The target was ribosomal protein L7Ae from Eubacteriales, a member of a family of RNA-binding proteins. Its site was a mostly helical surface, with a hydrophobic patch bordered by charged side chains.

Target sequence: MKNQVLSLLGIARRAGRLSLGHDAVDEALKKREAKLIILARDVSARTATHAQKAAQQAEIPCLALADGMEEIGMALGKKAGVIAVNDQGFAKRLTELANEAADKREG

The starting binder, a 64-residue helical minibinder: SELERFLEILKDIAREYIREYREVKRAGDDEEGARQLAHLIRILREKIAETEREMEEERRAANN

Co-folded model of the target and the binder:
Amino acid sequence: MKNQVLSLLGIARRAGRLSLGHDAVDEALKKREAKLIILARDVSARTATHAQKAAQQAEIPCLALADGMEEIGMALGKKAGVIAVNDQGFAKRLTELANEAADKREG
Amino acid sequence: SELERFLEILKDIAREYIREYREVKRAGDDEEGARQLAHLIRILREKIAETEREMEEERRAANN
Repeated sequence: MKNQVLSLLGIARRAGRLSLGHDAVDEALKKREAKLIILARDVSARTATHAQKAAQQAEIPCLALADGMEEIGMALGKKAGVIAVNDQGFAKRLTELANEAADKREG
Repeated sequence: SELERFLEILKDIAREYIREYREVKRAGDDEEGARQLAHLIRILREKIAETEREMEEERRAANN
């Protein structure tokens, strides 16, 4: 099965609608530009907890992918453990795709 | 199907950006923004076409 979540993330990056990495994500949150926070599978627990808390305080969702930083790096051209999606349309659809991929893996 | 839903997602996003592009072009005060939107729309159209080919291939494989 093709990785549709990473494909859509790649499109969002080419559109200039992503912030990649801790500093850029923190800035997007501060500016209230972030609409969704994405975590790679293999981030540290400390990084995951920090991102989840920041997303909760900003009242936006936080989504963990099944893909690790290496797979994300191949799809986006840059490794990132934490990503902000700065567009509500992409954020909504990324969430839908990721939830459905998780459901199919379970189901 | 998964591909059918992904295609609809791509088309929905493309429609929103095409609308934004038309507004920027009409205003005429942001050529760089218009160029960036045109590039994004081209990327989406390419992915839409790719997804349509994958659906066609799945249909042929299912009929064989």

All structures and outcomes here were computed by prediction, and none was measured.

In the starting model, binder F6, I9 and I13 on the first helix lay along target Q4, L97, R93 and F90, and binder Y17 touched target F90 and hydrogen-bonded to target D87. Binder E2, R5 and D12 formed salt bridges with target K104, E100 and R93, respectively. From the second helix, binder L40, I43, L44 and K47 covered target I11, R14 and A15.

In the I9T/I43E variant, predicted recognition of the target was poorer than in the starting design. Binder I9 had rested against target R93 and L97, and binder I43 against target I11 and R14. The variant could not be placed reliably. Losing nonpolar surface on both helices was a plausible cause, though the two effects could not be separated.

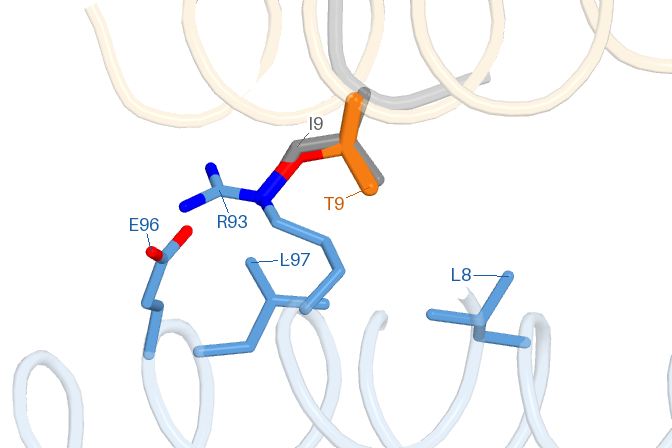
Binder I9T near target L8, R93, E96 and L97, with the old side chain in gray, the new one in orange and target residues in blue. The close-ups each come from a single predicted structure, whose polar contacts are dashed; the text follows the consensus of the predictions, so the two can differ.

I9R with E20R was likely a major setback. Binder E20 had made no lasting contact with the target, whereas I9R put a positive charge where isoleucine had met target R93 and L97. Repulsion and poorer packing may have contributed, but there was no dependable pose in which to check.

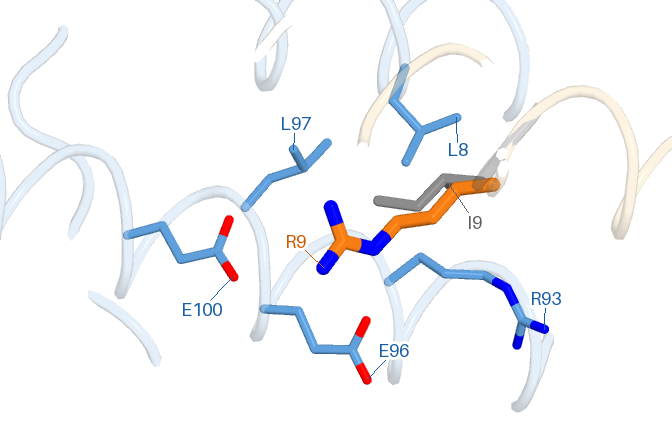
Binder I9R, overlaid on the earlier pose, near target R93, E96, L97 and E100.

I9T with Y17D was evaluated for its effect on binding, and the computed call was strongly unfavorable. The model found no clear binding position. Besides shrinking binder I9, the pair traded a ring that touched target F90 and hydrogen-bonded to target D87 for a short acid, which D87 would be expected to repel.

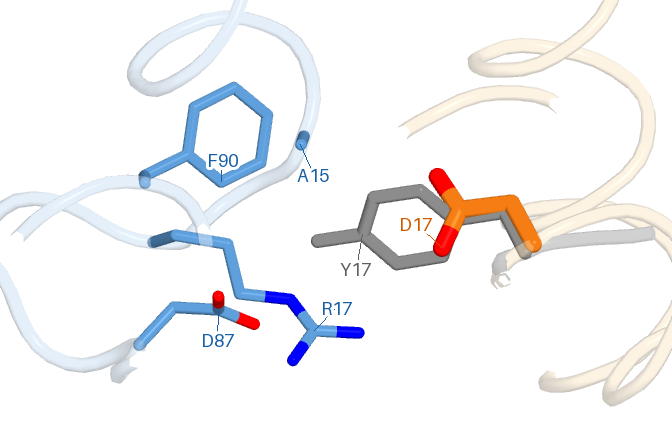
Binder Y17D, overlaid on the earlier pose, near target A15, R17, D87 and F90.

Y17L alone, compared with the starting design, produced much looser predicted binding. The placement was again uncertain. Leucine is hydrophobic but cannot supply tyrosine's hydrogen bond to target D87, which suggested that a greasy side chain near target F90 was not enough at this position.

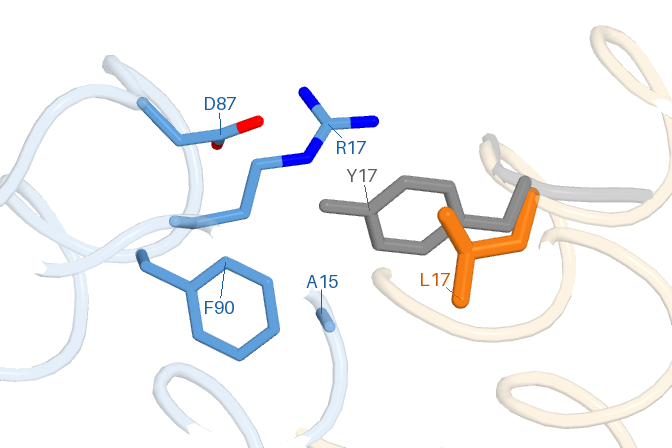
Binder Y17L, superimposed on the earlier pose, with target A15, R17, D87 and F90.

In the Y17E/I43Q variant, modelled recognition was far poorer than at the start. No trustworthy complex emerged. Like aspartate, glutamate would have brought a negative charge toward target D87, while glutamine made the binder more polar opposite target I11 and R14. Either could have contributed.

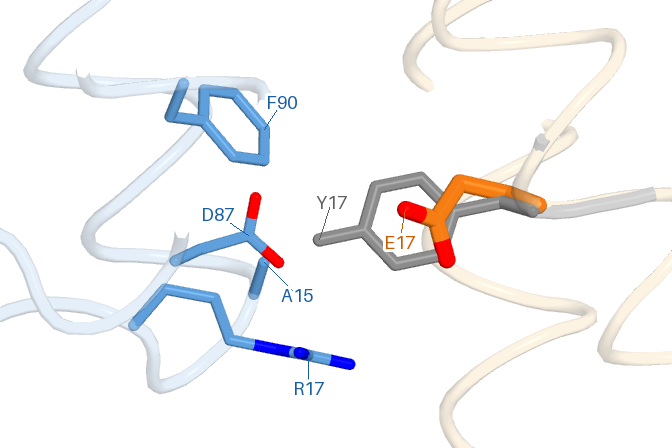
Binder Y17E, laid onto the earlier pose, beside target A15, R17, D87 and F90.

Y17K with H39R was likely a large improvement. Binder K17 gave up tyrosine's contact with target F90 but formed a salt bridge to target D87, despite the like charge of target R17 nearby. On the second helix, where H39 had lacked a steady partner, binder R39 hydrogen-bonded to the backbone of target R14. Lysine and tyrosine can both donate a hydrogen bond to an aspartate, unlike leucine or a carboxylate, so complementing target D87 fitted the results at binder position 17. Neither replacement was tested alone, and both were carried forward in the best design so far.

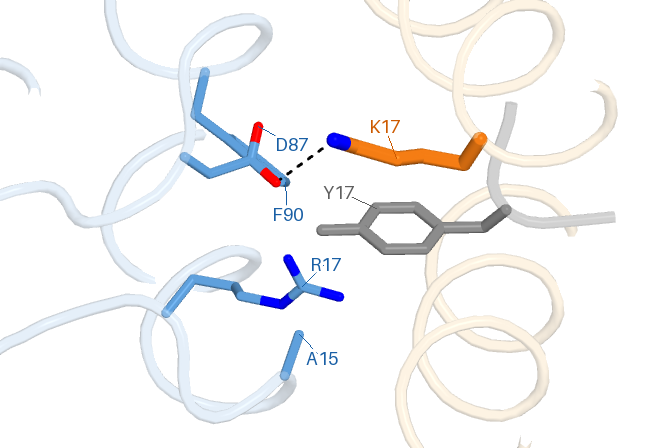
Binder Y17K among target A15, R17, D87 and F90.

For L10M with Q36D, the predicted effect on binding was neutral. Binder L10 had only grazed target L8 and I11, while methionine settled against I11. Binder D36 made a salt bridge to target R17 where glutamine had had no stable contact, and binder F6 picked up target S7 and L8. The added contacts brought no evident benefit, and the pair was not kept.

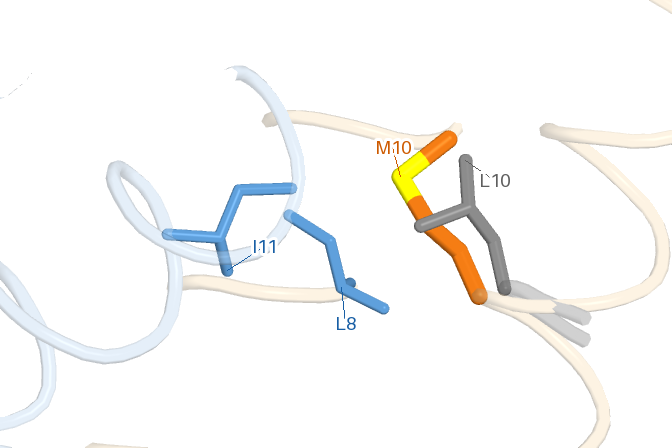
Binder L10M beside target L8 and I11.

I13L with I43L produced tighter predicted binding than the best design so far. Binder L13 kept target F90 and R93 and exchanged target L8 for G89, while binder L43 kept target R14 and lost A15. Elsewhere, binder K47 gained a hydrogen bond to target S7, and binder E54 a salt bridge to target K2. Leucine is the same size as isoleucine but branches farther from the backbone and favors helices more, so shape or helix stability may have helped. Both replacements were carried forward.

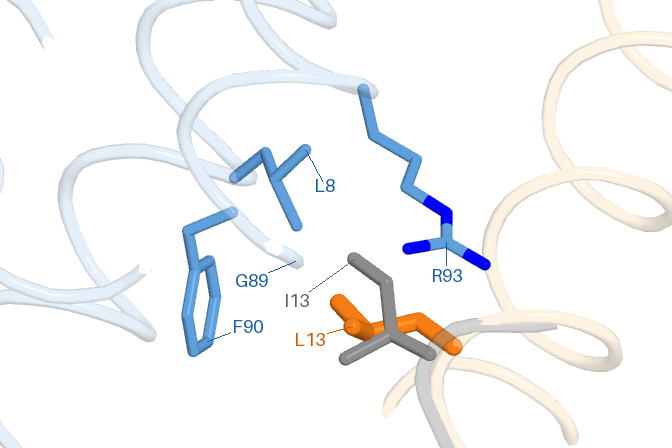
Binder I13L against target L8, G89, F90 and R93.

In the D12T/E16F variant, computed recognition was poorer than in the best design so far. Binder D12 and E16 had both formed salt bridges with target R93, although E16 also sat near the like charge of target D87. Threonine and phenylalanine hardly reached that arginine. Binder L13 gained contact with target L8, but this apparently did not make up for the lost charge pairing.

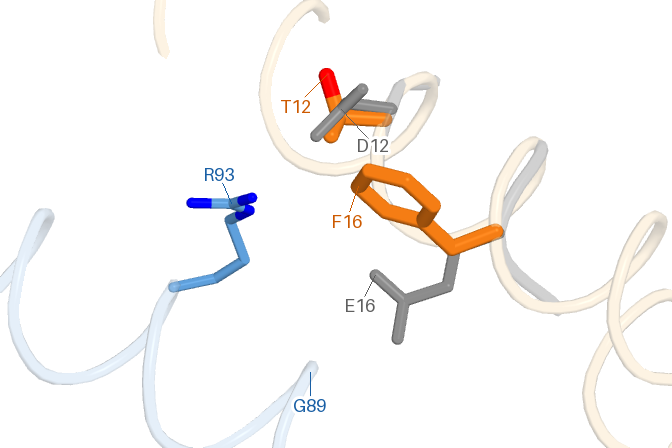
Binder D12T and E16F near target G89 and R93.

E2W was likely a setback. Binder E2 had touched target M1 and K104, with a salt bridge to K104 and a backbone hydrogen bond to target Q4. Tryptophan instead spread over target L97, E100, A101 and K104. At this charged edge of the site, the polar interactions seemed to be worth more than a large ring's packing.

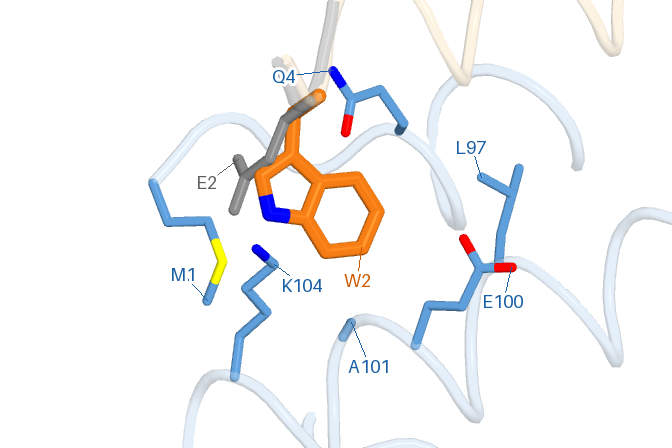
Binder E2W with target M1, Q4, L97, E100, A101 and K104.

E2H with L44F was assessed for binding, and the prediction was unfavorable. Binder H2 retained only the backbone hydrogen bond to target Q4. Binder F44 kept leucine's contact with target I11 and added F90. Binder D12 and L13 also gained packing, but binder E16 lost its salt bridge to target R93, and binder R5 came close to that positive residue. Losing the pairing with target K104 echoed E2W, although L44F may have shared the blame.

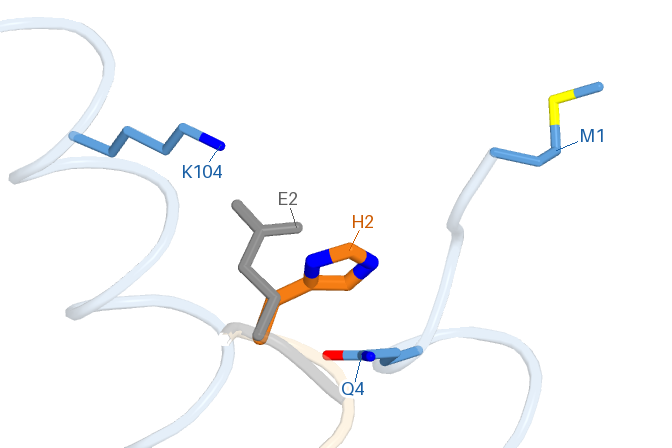
Binder E2H near target M1, Q4 and K104.

E54D gave predicted binding about equivalent to that of the best design so far. The shorter acid lost the salt bridge to target K2 and found no other regular partner, suggesting that this peripheral bridge contributed little. Glutamate was retained.

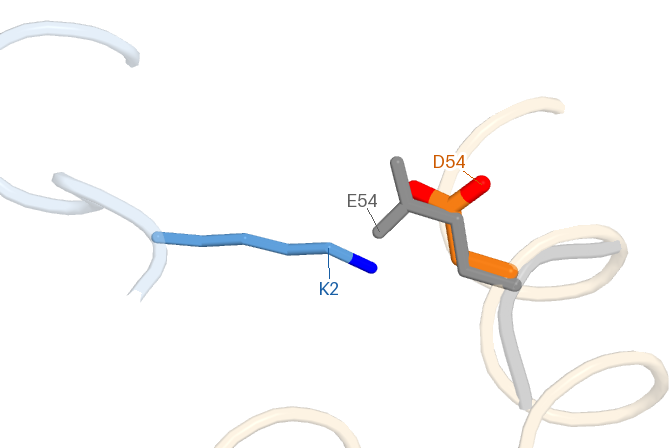
Binder E54D and target K2.

In the L13V variant, predicted recognition was far poorer than in the best design so far. Valine still touched target F90 and R93 but no longer reached G89. Its shorter reach and lower helix propensity might both have mattered, since the small change in contacts hardly explained so large a drop.

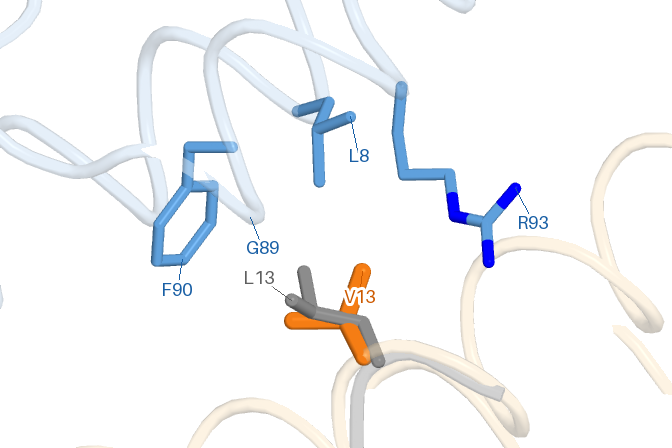
Binder L13V beside target L8, G89, F90 and R93.

F6D was likely a severe setback. The ring of binder F6 had lain against target Q4 and L97, and with aspartate there the model could not settle on a complex. A small charged group was probably a poor cover for the target's leucine, as burying a carboxylate means stripping away its water.

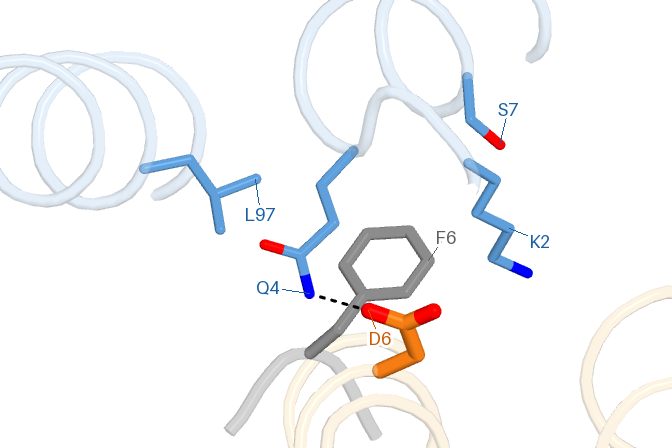
Binder F6D near target K2, Q4, S7 and L97.

For F6H with L13E, the computed verdict on binding was strongly unfavorable. The binder took a different pose. Binder H6 left target Q4 and L97 for A15 and G16, hydrogen-bonding to the A15 backbone. Binder E13 left target G89, F90 and R93 to touch I11 and form a salt bridge with R14. These new contacts probably reflected the loss of the original hydrophobic fit.

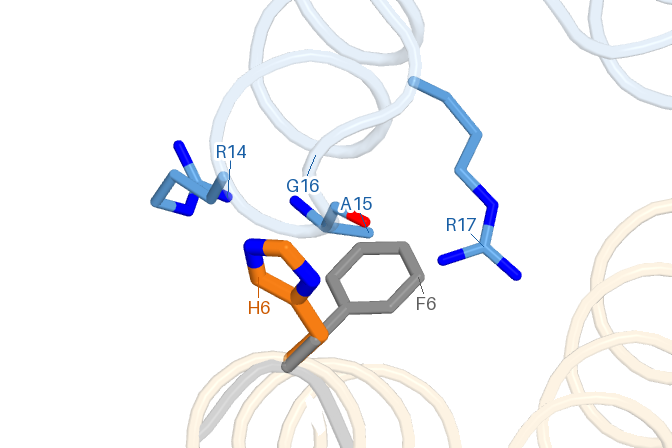
Binder F6H, with the old binder laid onto the new pose, near target R14, A15, G16 and R17.

K47T with E54W produced looser modelled binding than the best design so far. Binder T47 still touched target I11 and no longer put a positive charge near target K2, but it lost lysine's hydrogen bond to target S7. Binder W54 gave up the bridge to target K2 and found no consistent contact. Since E54D had lost that bridge at no clear cost, suspicion fell on the missing hydrogen bond, though the tryptophan could not be excluded.

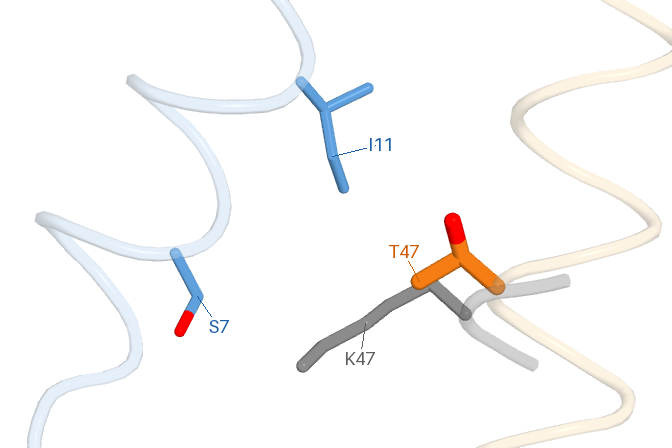
Binder K47T beside target S7 and I11.

In the L40I variant, predicted recognition improved over the best design so far. Isoleucine preserved leucine's contacts with target A15 and F90 and also reached target R17, while binder Q36 gained a hydrogen bond to that same loop residue. Moving the branch point apparently fitted this corner better without sacrificing hydrophobicity. This single replacement was carried forward.

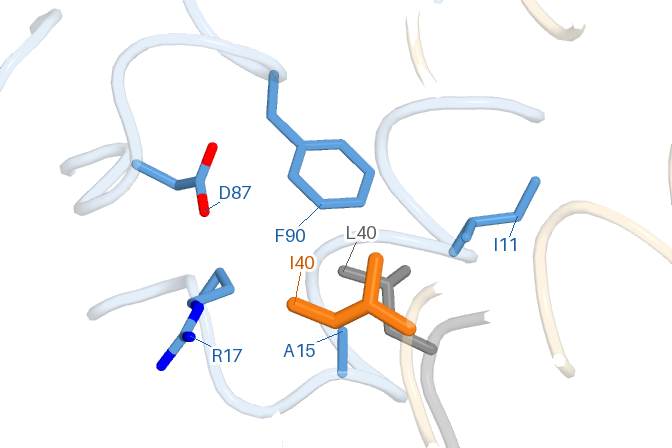
Binder L40I among target I11, A15, R17, D87 and F90.

R5K with E54Y was likely a wash. Binder R5 had formed salt bridges with target E96 and E100, whereas lysine only brushed E100. Binder position 54 had no persistent contact by then, as either glutamate or tyrosine. The arginine's bridges may have been dispensable, as exposed charge pairs often are. Neither replacement was kept.

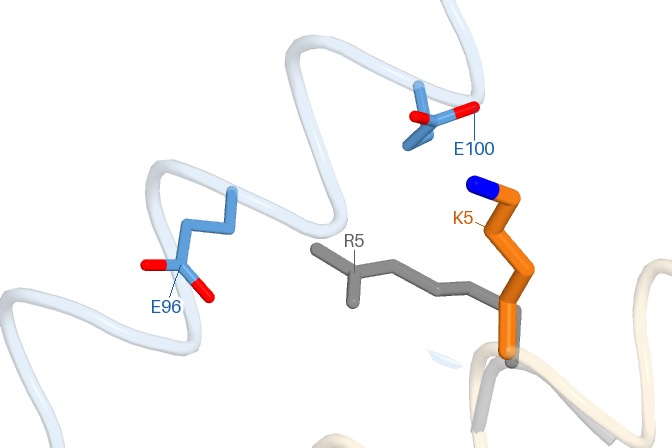
Binder R5K near target E96 and E100.

L13Q was evaluated for binding, and the predicted call was unfavorable. Like valine, glutamine kept target F90 and R93 but lost G89. Its greater length and better helix propensity might explain the milder penalty, while its polar amide probably suited this patch less well than leucine did.

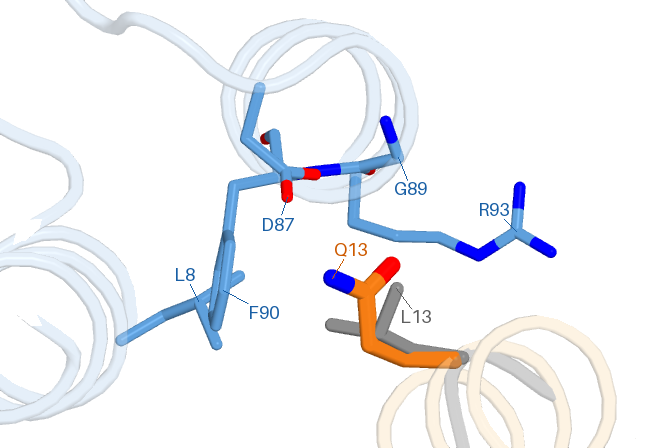
Binder L13Q with target L8, D87, G89, F90 and R93.

The best design overall was the L40I variant, which also carried I13L, Y17K, H39R and I43L. It ranked far above the start, and its interface was predicted with confidence.

Its sequence: SELERFLEILKDLAREKIREYREVKRAGDDEEGARQLARIIRLLREKIAETEREMEEERRAANN

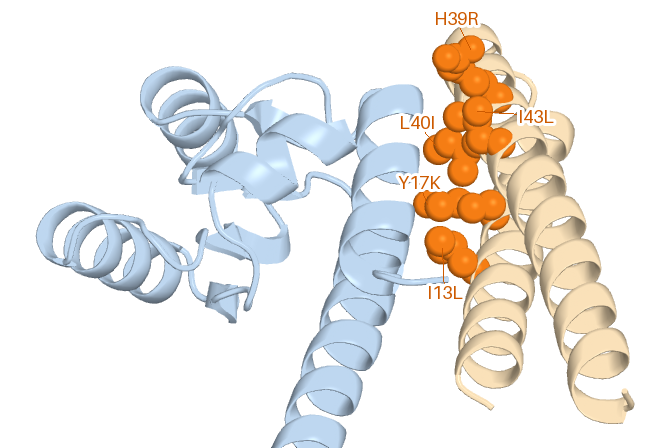
The whole final complex, with the target in pale blue, the binder in pale orange and side chains that differ from the start as orange spheres.

Against this target, the predictions favored a hydrophobic core with carefully matched shapes. On the binder's first helix, that meant an aromatic F6 against target Q4 and L97, an aliphatic I9 against target R93 and L97, and leucine at position 13 over target G89, F90 and R93. On the second helix, it meant isoleucine at position 40 against target A15, R17 and F90 and, on the evidence of paired replacements only, a nonpolar residue at position 43 beside target R14.

Around that core, they favored an acid at binder position 2 for target K104, acids at binder positions 12 and 16 for target R93, and a hydrogen-bond donor such as lysine at binder position 17 for target D87. Long basic side chains at binder positions 39 and 47 reached the target's R14 backbone and S7, respectively, though neither was varied alone. Binder positions 5 and 54 appeared more forgiving. The predictions argued against small or polar residues in the core, acids or leucine facing target D87, and trading the charge pairs with target R93 or K104 for aromatic bulk.